User: The target is a bacterial DUF86 domain-containing protein. What chemical problem does its surface pose for a 64-residue minibinder?
Target sequence: MSRDWTFFLEDILEAANKVLRYTNGLTLEAFQRDELVFDAVVRNLEIIGEAAKHLPRDVQEMMPEVEWSKAAAFRDVIAHGYFGLNVHIVWDVARN
Starting binder: MKKKEKKELKKIAKKYKKKQDEAYEKYEESEDDEDKEDDLQYFVLGTAMFIAKALREFLKKILS

Predicted complex (target, then binder):
């Protein structure tokens, strides 16, 4: 039984809100030192990417400006570079 | 989802597209393997947040 895609939408929004909430009020220097916050941010970005893959194609086509096939590399990026994730990139994505 | 709501989501997604296009172009133009890996990280992770921001803005508009 396929899941209703609105649950994946809710997962995306909740994870994004957590990224913003966890980084709110931090400096880059504080973020660089806080392994717990860094891991939590990365985990929630991962959730967004995974949930986005489960959106139906007709939902994805509502945002054709997103390069969905190219964005599907999300898991490869995380798996390839777990210890090599650039903290400055993660910070910039989280705050901007 | 209604036809009118689909159009609104499309309009909002267009607003964030410039950043995604710039990030992907930088990734394609990178020649050094380390820079290319960083640029791919930026594109992929940034796209996740782009999707979330567009959807959040859309929901704010239809619920207001």
């Amino acid at each position: 039984m396929s899941r209703d895609w609105t649950f994946f939408l809710e997962d995306i929004l909740e994870a994004a809100n957590k990224v913003l909430r966890y980084t709110n009020g931090l400096t880059l220097e504080a973020f660089q030192r806080d392994e717990l916050v860094f891991d939590a941010v990365v985990r929630n970005l991962e959730i967004i990417g995974e949930a986005a893959k489960h959106l139906p194609r007709d939902v994805q086509e509502m945002m054709p400006e997103v390069e969905w096939s190219k964005a599907a590399a999300f898991r490869d990026v995380i798996a390839h570079g777990y210890f090599g994730l650039n903290v400055h990139i993660v910070w910039d994505v989280a705050r901007n | 989802m209604k036809k009118k709501e689909k159009k609104e989501l499309k309009k909002i997604a267009k607003k964030y597209k410039k950043k995604q296009d710039e990030a992907y172009e930088k990734y394609e133009e990178s020649e050094d393997d380390e820079d290319k890996e960083d640029d791919l990280q930026y594109f992929v992770l940034g796209t996740a947040m782009f999707i979330a921001k567009a959807l959040r803005e859309f929901l704010k508009k239809i619920l207001s």

Model: The binder's two helices must cover a broad hydrophobic patch while accommodating the charged side chains and exposed loop backbone around it. All structures and binding outcomes here are computed, not measured.

User: Does the binder mutant M49Y lose affinity for the target?

Model: Yes, the predicted loss is large. M49, on the binder's second helix, nestles among target V19, L45 and V93. With tyrosine, no reliable binding pose emerges, suggesting that a rigid, polar-tipped ring does not fit there.

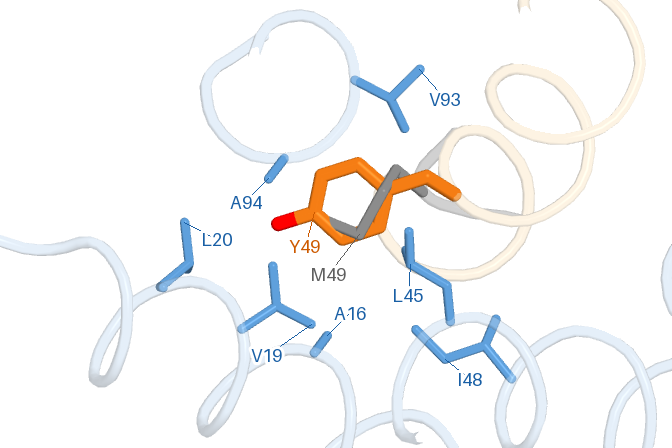
M49Y near target V19, L45 and V93, with the old side chain gray, the new one orange and target residues blue. Throughout, dashed lines are the polar contacts of just the one model drawn; the discussion ignores those that don't recur across predictions.

User: Is K14E/Y24R, on the first helix, enhancing, neutral or detrimental?

Model: Neutral, as modelled. Binder position 14 still touches target E65, now with a like charge, while position 24 trades contact with target K70 for a salt bridge to target E67. The two effects may cancel, or both may be minor.

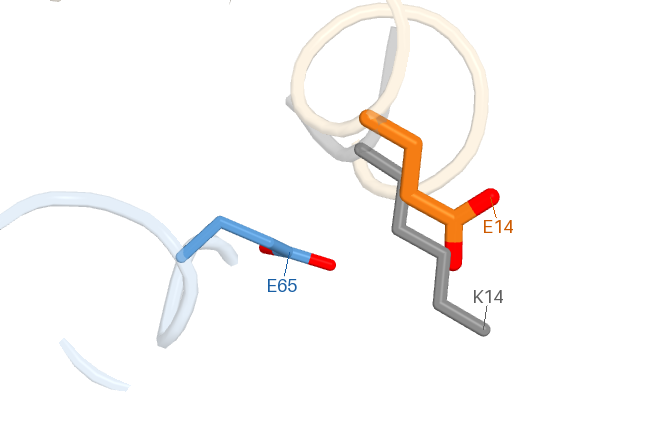
K14E beside target E65.

User: How does Y42F, on the second helix, bind compared with the parent sequence?

Model: About equally well, in the prediction. The ring still lies against target I89 and V93 but loses its hydrogen bond to target D92, so the hydroxyl appears dispensable.

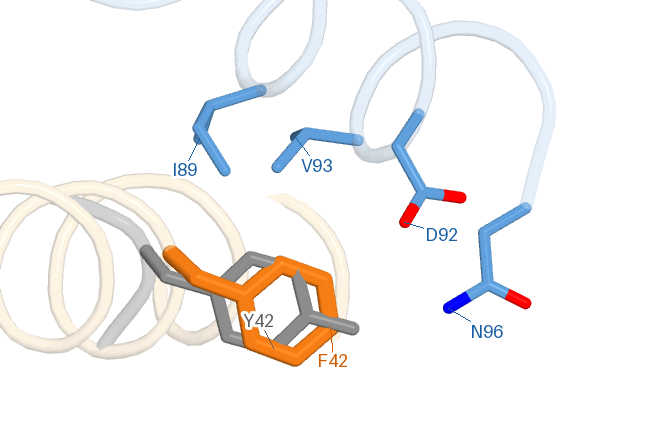
Y42F with target I89, D92 and V93.

User: K6L/R56F would impair recognition of the target. True?

Model: Not true; predicted recognition holds steady. Near the binder's start, position 6 loosens its contact with target M62. Near its end, position 56 gives up a hydrogen bond to target N17 and only grazes target L13. Neither hydrophobic replacement finds much to bury against.

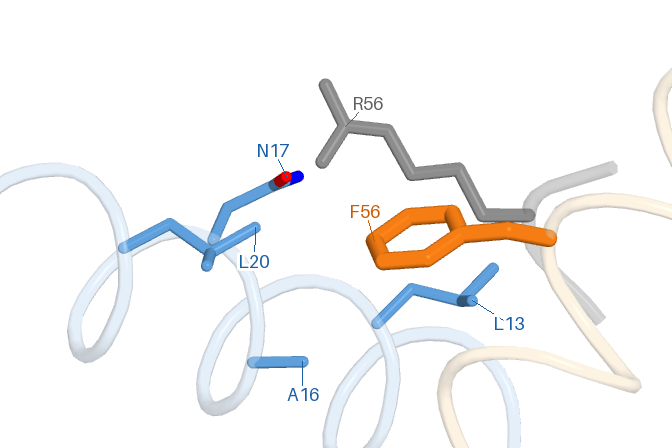
R56F near target L13 and N17.

User: Does Y42R lose affinity?

Model: No, it gains predicted affinity and becomes the parent sequence. Arginine keeps the contact with target I89, lets go of target V93, and replaces the hydrogen bond to target D92 with a salt bridge. Since phenylalanine made little difference, the positive charge is the likely benefit.

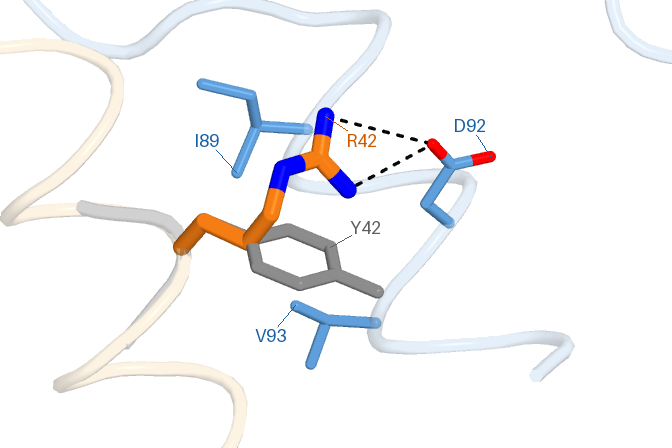
Y42R with target I89, D92 and V93.

User: How would you classify M49L?

Model: Detrimental, by prediction. Leucine keeps target A16, L45 and V93 but no longer reaches target V19. With both a ring and a branched chain faring worse, this pocket seems to suit methionine's long, flexible shape.

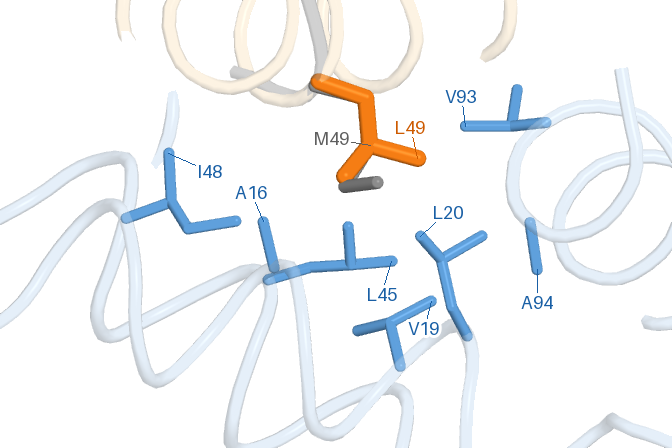
M49L among target A16, V19, L45 and V93.

User: Describe how Q20D/V44I binds relative to the parent sequence.

Model: It is predicted to bind more weakly. Binder position 20, on the first helix, has no consistent contact before or after. On the second, I44 keeps target F74 and V77 and adds target A73, while binder M49 loses target A16. The extra bulk may shift the helix, but this pair cannot assign the blame.

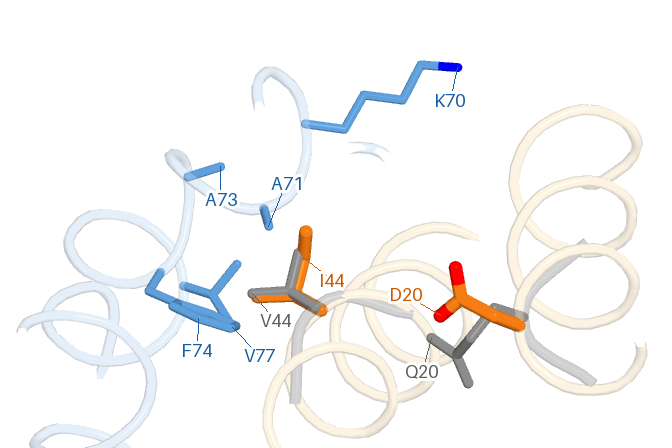
The Q20D/V44I mutant, with target A73, F74 and V77.

User: Is it true that T47A would impair recognition?

Model: True, according to the predictions. Binder T47 rests against target A71, and alanine loses that contact, probably because it is too short to span the gap.

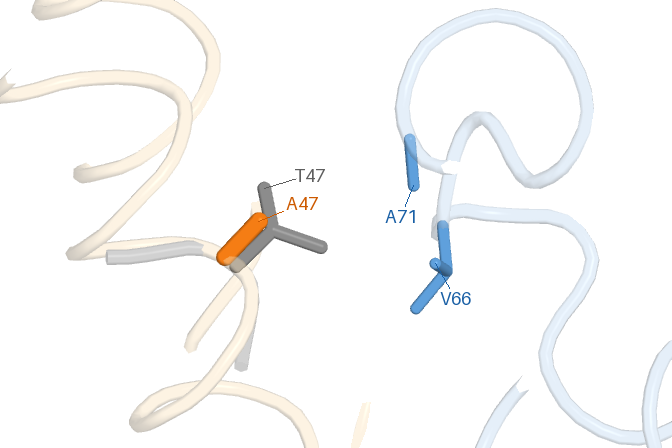
T47A near target V66 and A71.

User: Does L9M/A48E cost affinity?

Model: No, it brings a large predicted gain and becomes the parent sequence. On the binder's first helix, M9 keeps target M63 but drops target M62. Binder A48 touched target I48 and F74; glutamate lies along target I48, G49 and R75, forming a salt bridge with that arginine. Binder Q20 also gains hydrogen bonds to the backbone of target E65 and E67. The salt bridge is a plausible cause, though this mutant alone cannot separate the two changes.

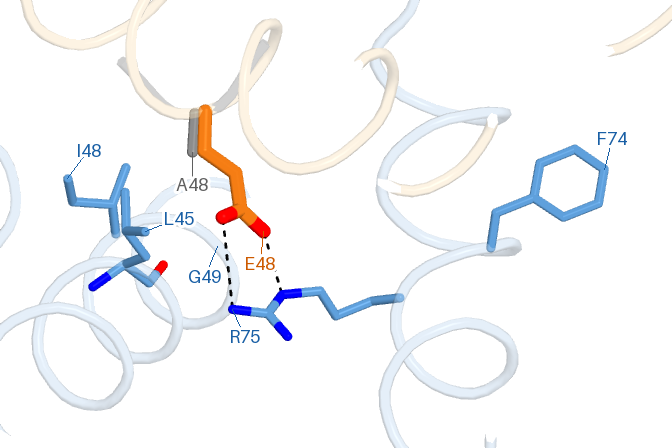
A48E with target I48, G49, F74 and R75.

User: Is V44I by itself enhancing, neutral or detrimental?

Model: The prediction is detrimental. Isoleucine meets the residues that valine now does, target F74, R75 and I78. Further along the helix, however, binder E34 and E37 lose contacts with the target loop from G81 to F83. One added carbon may be enough to nudge the helix out of place.

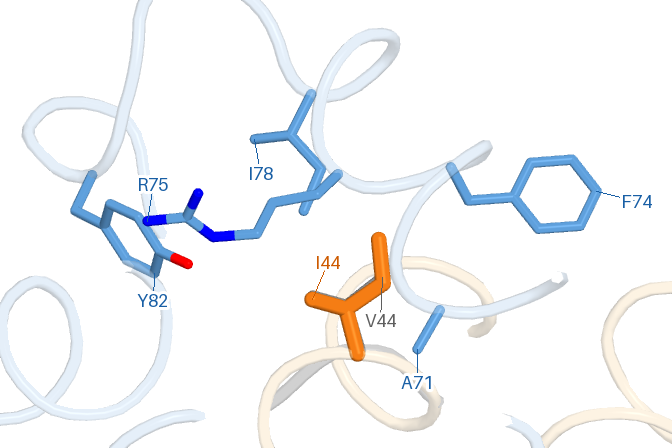
V44I against target F74, R75 and I78.

User: How does E48A compare with the parent sequence?

Model: Its modelled binding is far weaker. Alanine retains only target I48, the salt bridge to target R75 disappears, and binder Q20 loses its backbone hydrogen bonds. Because binder M9 is still present, this isolates glutamate as crucial to the earlier gain.

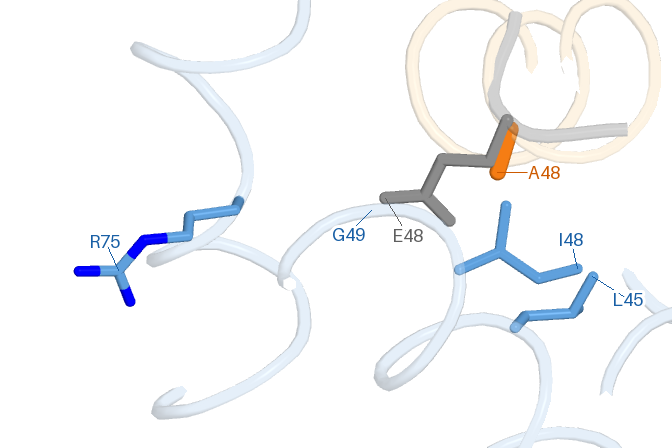
E48A with target I48, G49 and R75.

User: F43Y would impair recognition. True?

Model: True, predicted recognition suffers. Binder F43 lies against target E67, K70 and A71. Tyrosine keeps the last two and hydrogen-bonds to target E67, but binder Q20 loses its hold on target E65 to E67. The new bond may come at the expense of better ones.

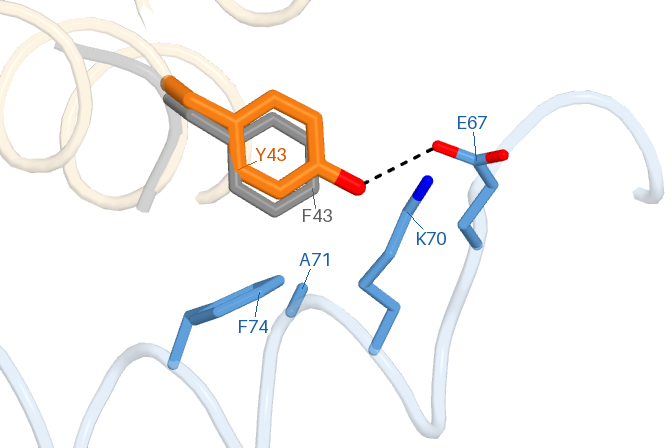
F43Y beside target E67, K70 and A71.

User: Does the combination F43Y/V44I lose affinity?

Model: Yes, predicted affinity falls. Binder Y43 leaves target E67, K70 and A71 for target F74, while binder I44 adds target A71 to valine's contacts. Binder Q20 again loses its hydrogen bonds. Each change is unfavorable alone, and neither rescues the other.

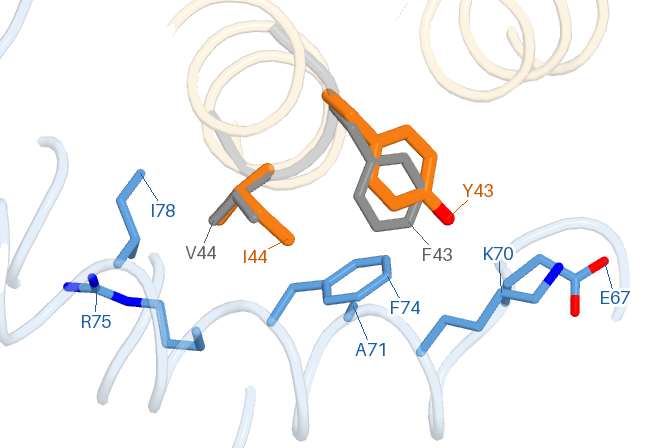
F43Y/V44I with target E67, K70, A71 and F74.

User: What class does E48I fall into?

Model: Strongly detrimental, as computed. Isoleucine touches target L45, I48, G49 and F74, but the salt bridge to target R75 and the hydrogen bonds from binder Q20 are gone. Hydrophobic contact apparently cannot replace the charge pair.

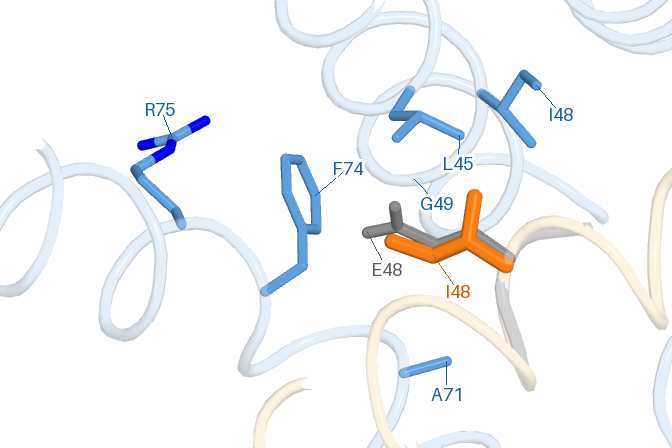
E48I among target L45, I48, G49, F74 and R75.

User: And how does Q20D/E48I bind?

Model: Far more weakly than the parent sequence, in the models. Binder I48 contacts target I48, G49 and F74 with no salt bridge. Binder D20, shorter than glutamine and unable to donate its hydrogen bonds, loses target E65 to E67. E48I is already very costly, so the aspartate's share is unclear.

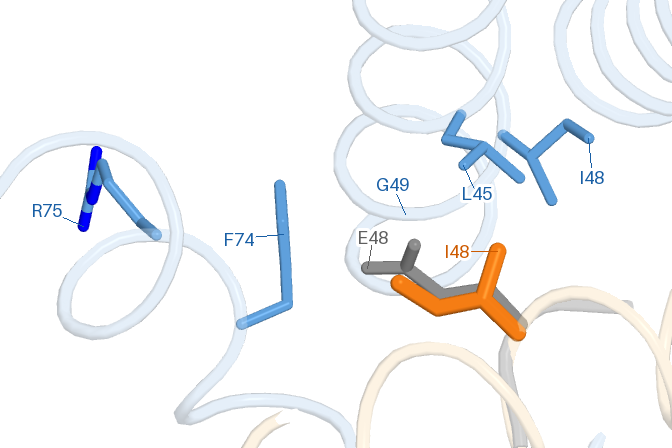
E48I in the Q20D/E48I mutant, near target I48, F74 and R75.

User: V44I/E48I would impair recognition. Is that so?

Model: Yes, severely, by prediction. Binder I44 keeps target F74 but loses target R75 and I78. Binder I48 spreads over target L45, I48, G49, A71 and F74, again without the salt bridge. A greasier helix face does not seem to compensate.

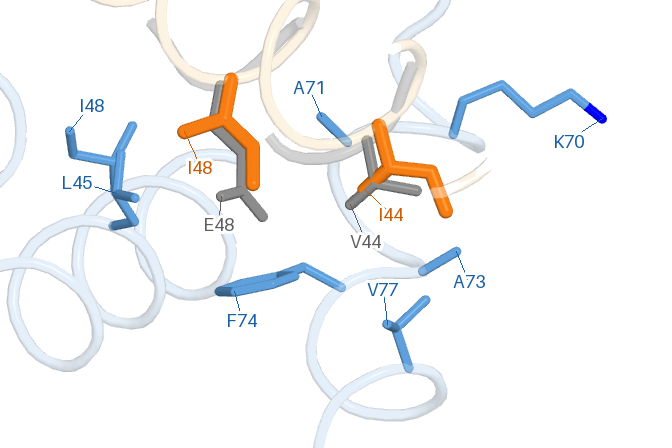
V44I/E48I with target L45, I48, A71 and F74.

User: Does K14N/K53L lose affinity?

Model: No, predicted affinity is preserved, and the parent sequence stays as it is. Binder position 14 goes from no consistent contact to brushing target E65. Position 53, on the second helix, swaps glancing contacts with target V93 and N96 for one with target L20. Both look peripheral.

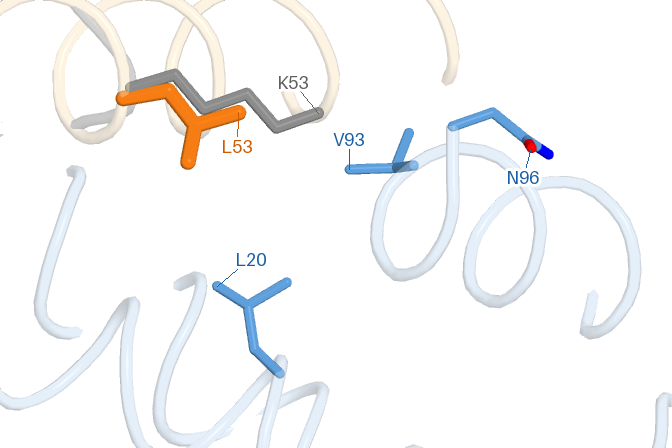
K53L near target L20, V93 and N96.

User: Enhancing, neutral or detrimental for A13G/K53L?

Model: Detrimental, with a large predicted loss. Binder L53 again just brushes target L20. Binder A13 grazes target E65, and glycine grazes both M63 and E65, so contacts do not explain the drop. K53L was tolerated alongside K14N, which casts suspicion on glycine, perhaps because it destabilizes the first helix.

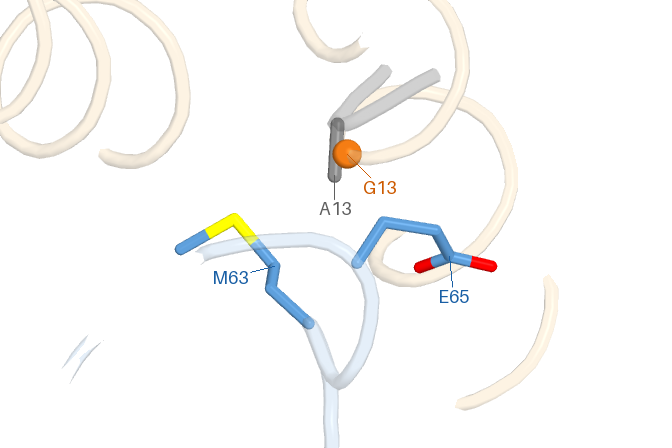
A13G near target M63 and E65.

User: Which design is best overall, and what does this target want?

Model: The best carries L9M/Y42R/A48E and is predicted to bind far better than the start, with a confidently modelled interface.
Final binder: MKKKEKKEMKKIAKKYKKKQDEAYEKYEESEDDEDKEDDLQRFVLGTEMFIAKALREFLKKILS

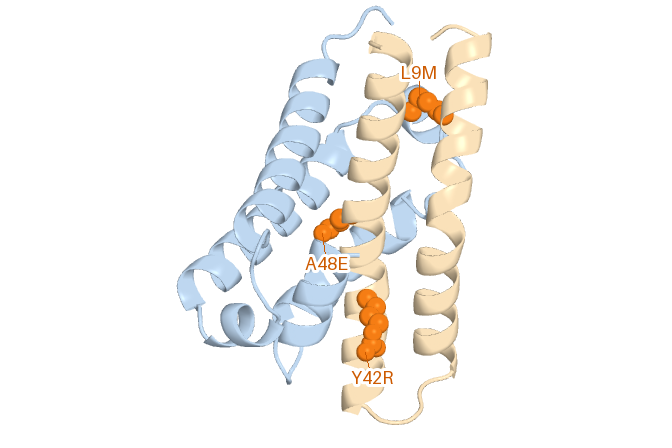
The final complex, with the target pale blue, the binder pale orange and the side chains that differ from the start as orange spheres.

The predictions favor a close-fitting second helix with well-placed charges. Above all, they favor glutamate at binder position 48, paired with target R75. Around it they prefer methionine at 49 for the pocket of target A16, V19, L45 and V93, valine at 44 against target F74 and I78, phenylalanine at 43 and threonine at 47. Arginine is favored at 42, although its salt bridge to target D92 does not persist in the final model.

The modelled interface also rests on hydrogen bonds to target loop backbone from binder Q20, E37 and Q41, and on binder I51 and L55 covering target I12, though none of these is changed in isolation. Binder positions 6, 14, 53 and 56 appear tolerant. The predictions argue against alanine or isoleucine at 48, leucine or tyrosine at 49, extra bulk at 43 or 44, alanine at 47 and, probably, glycine at 13.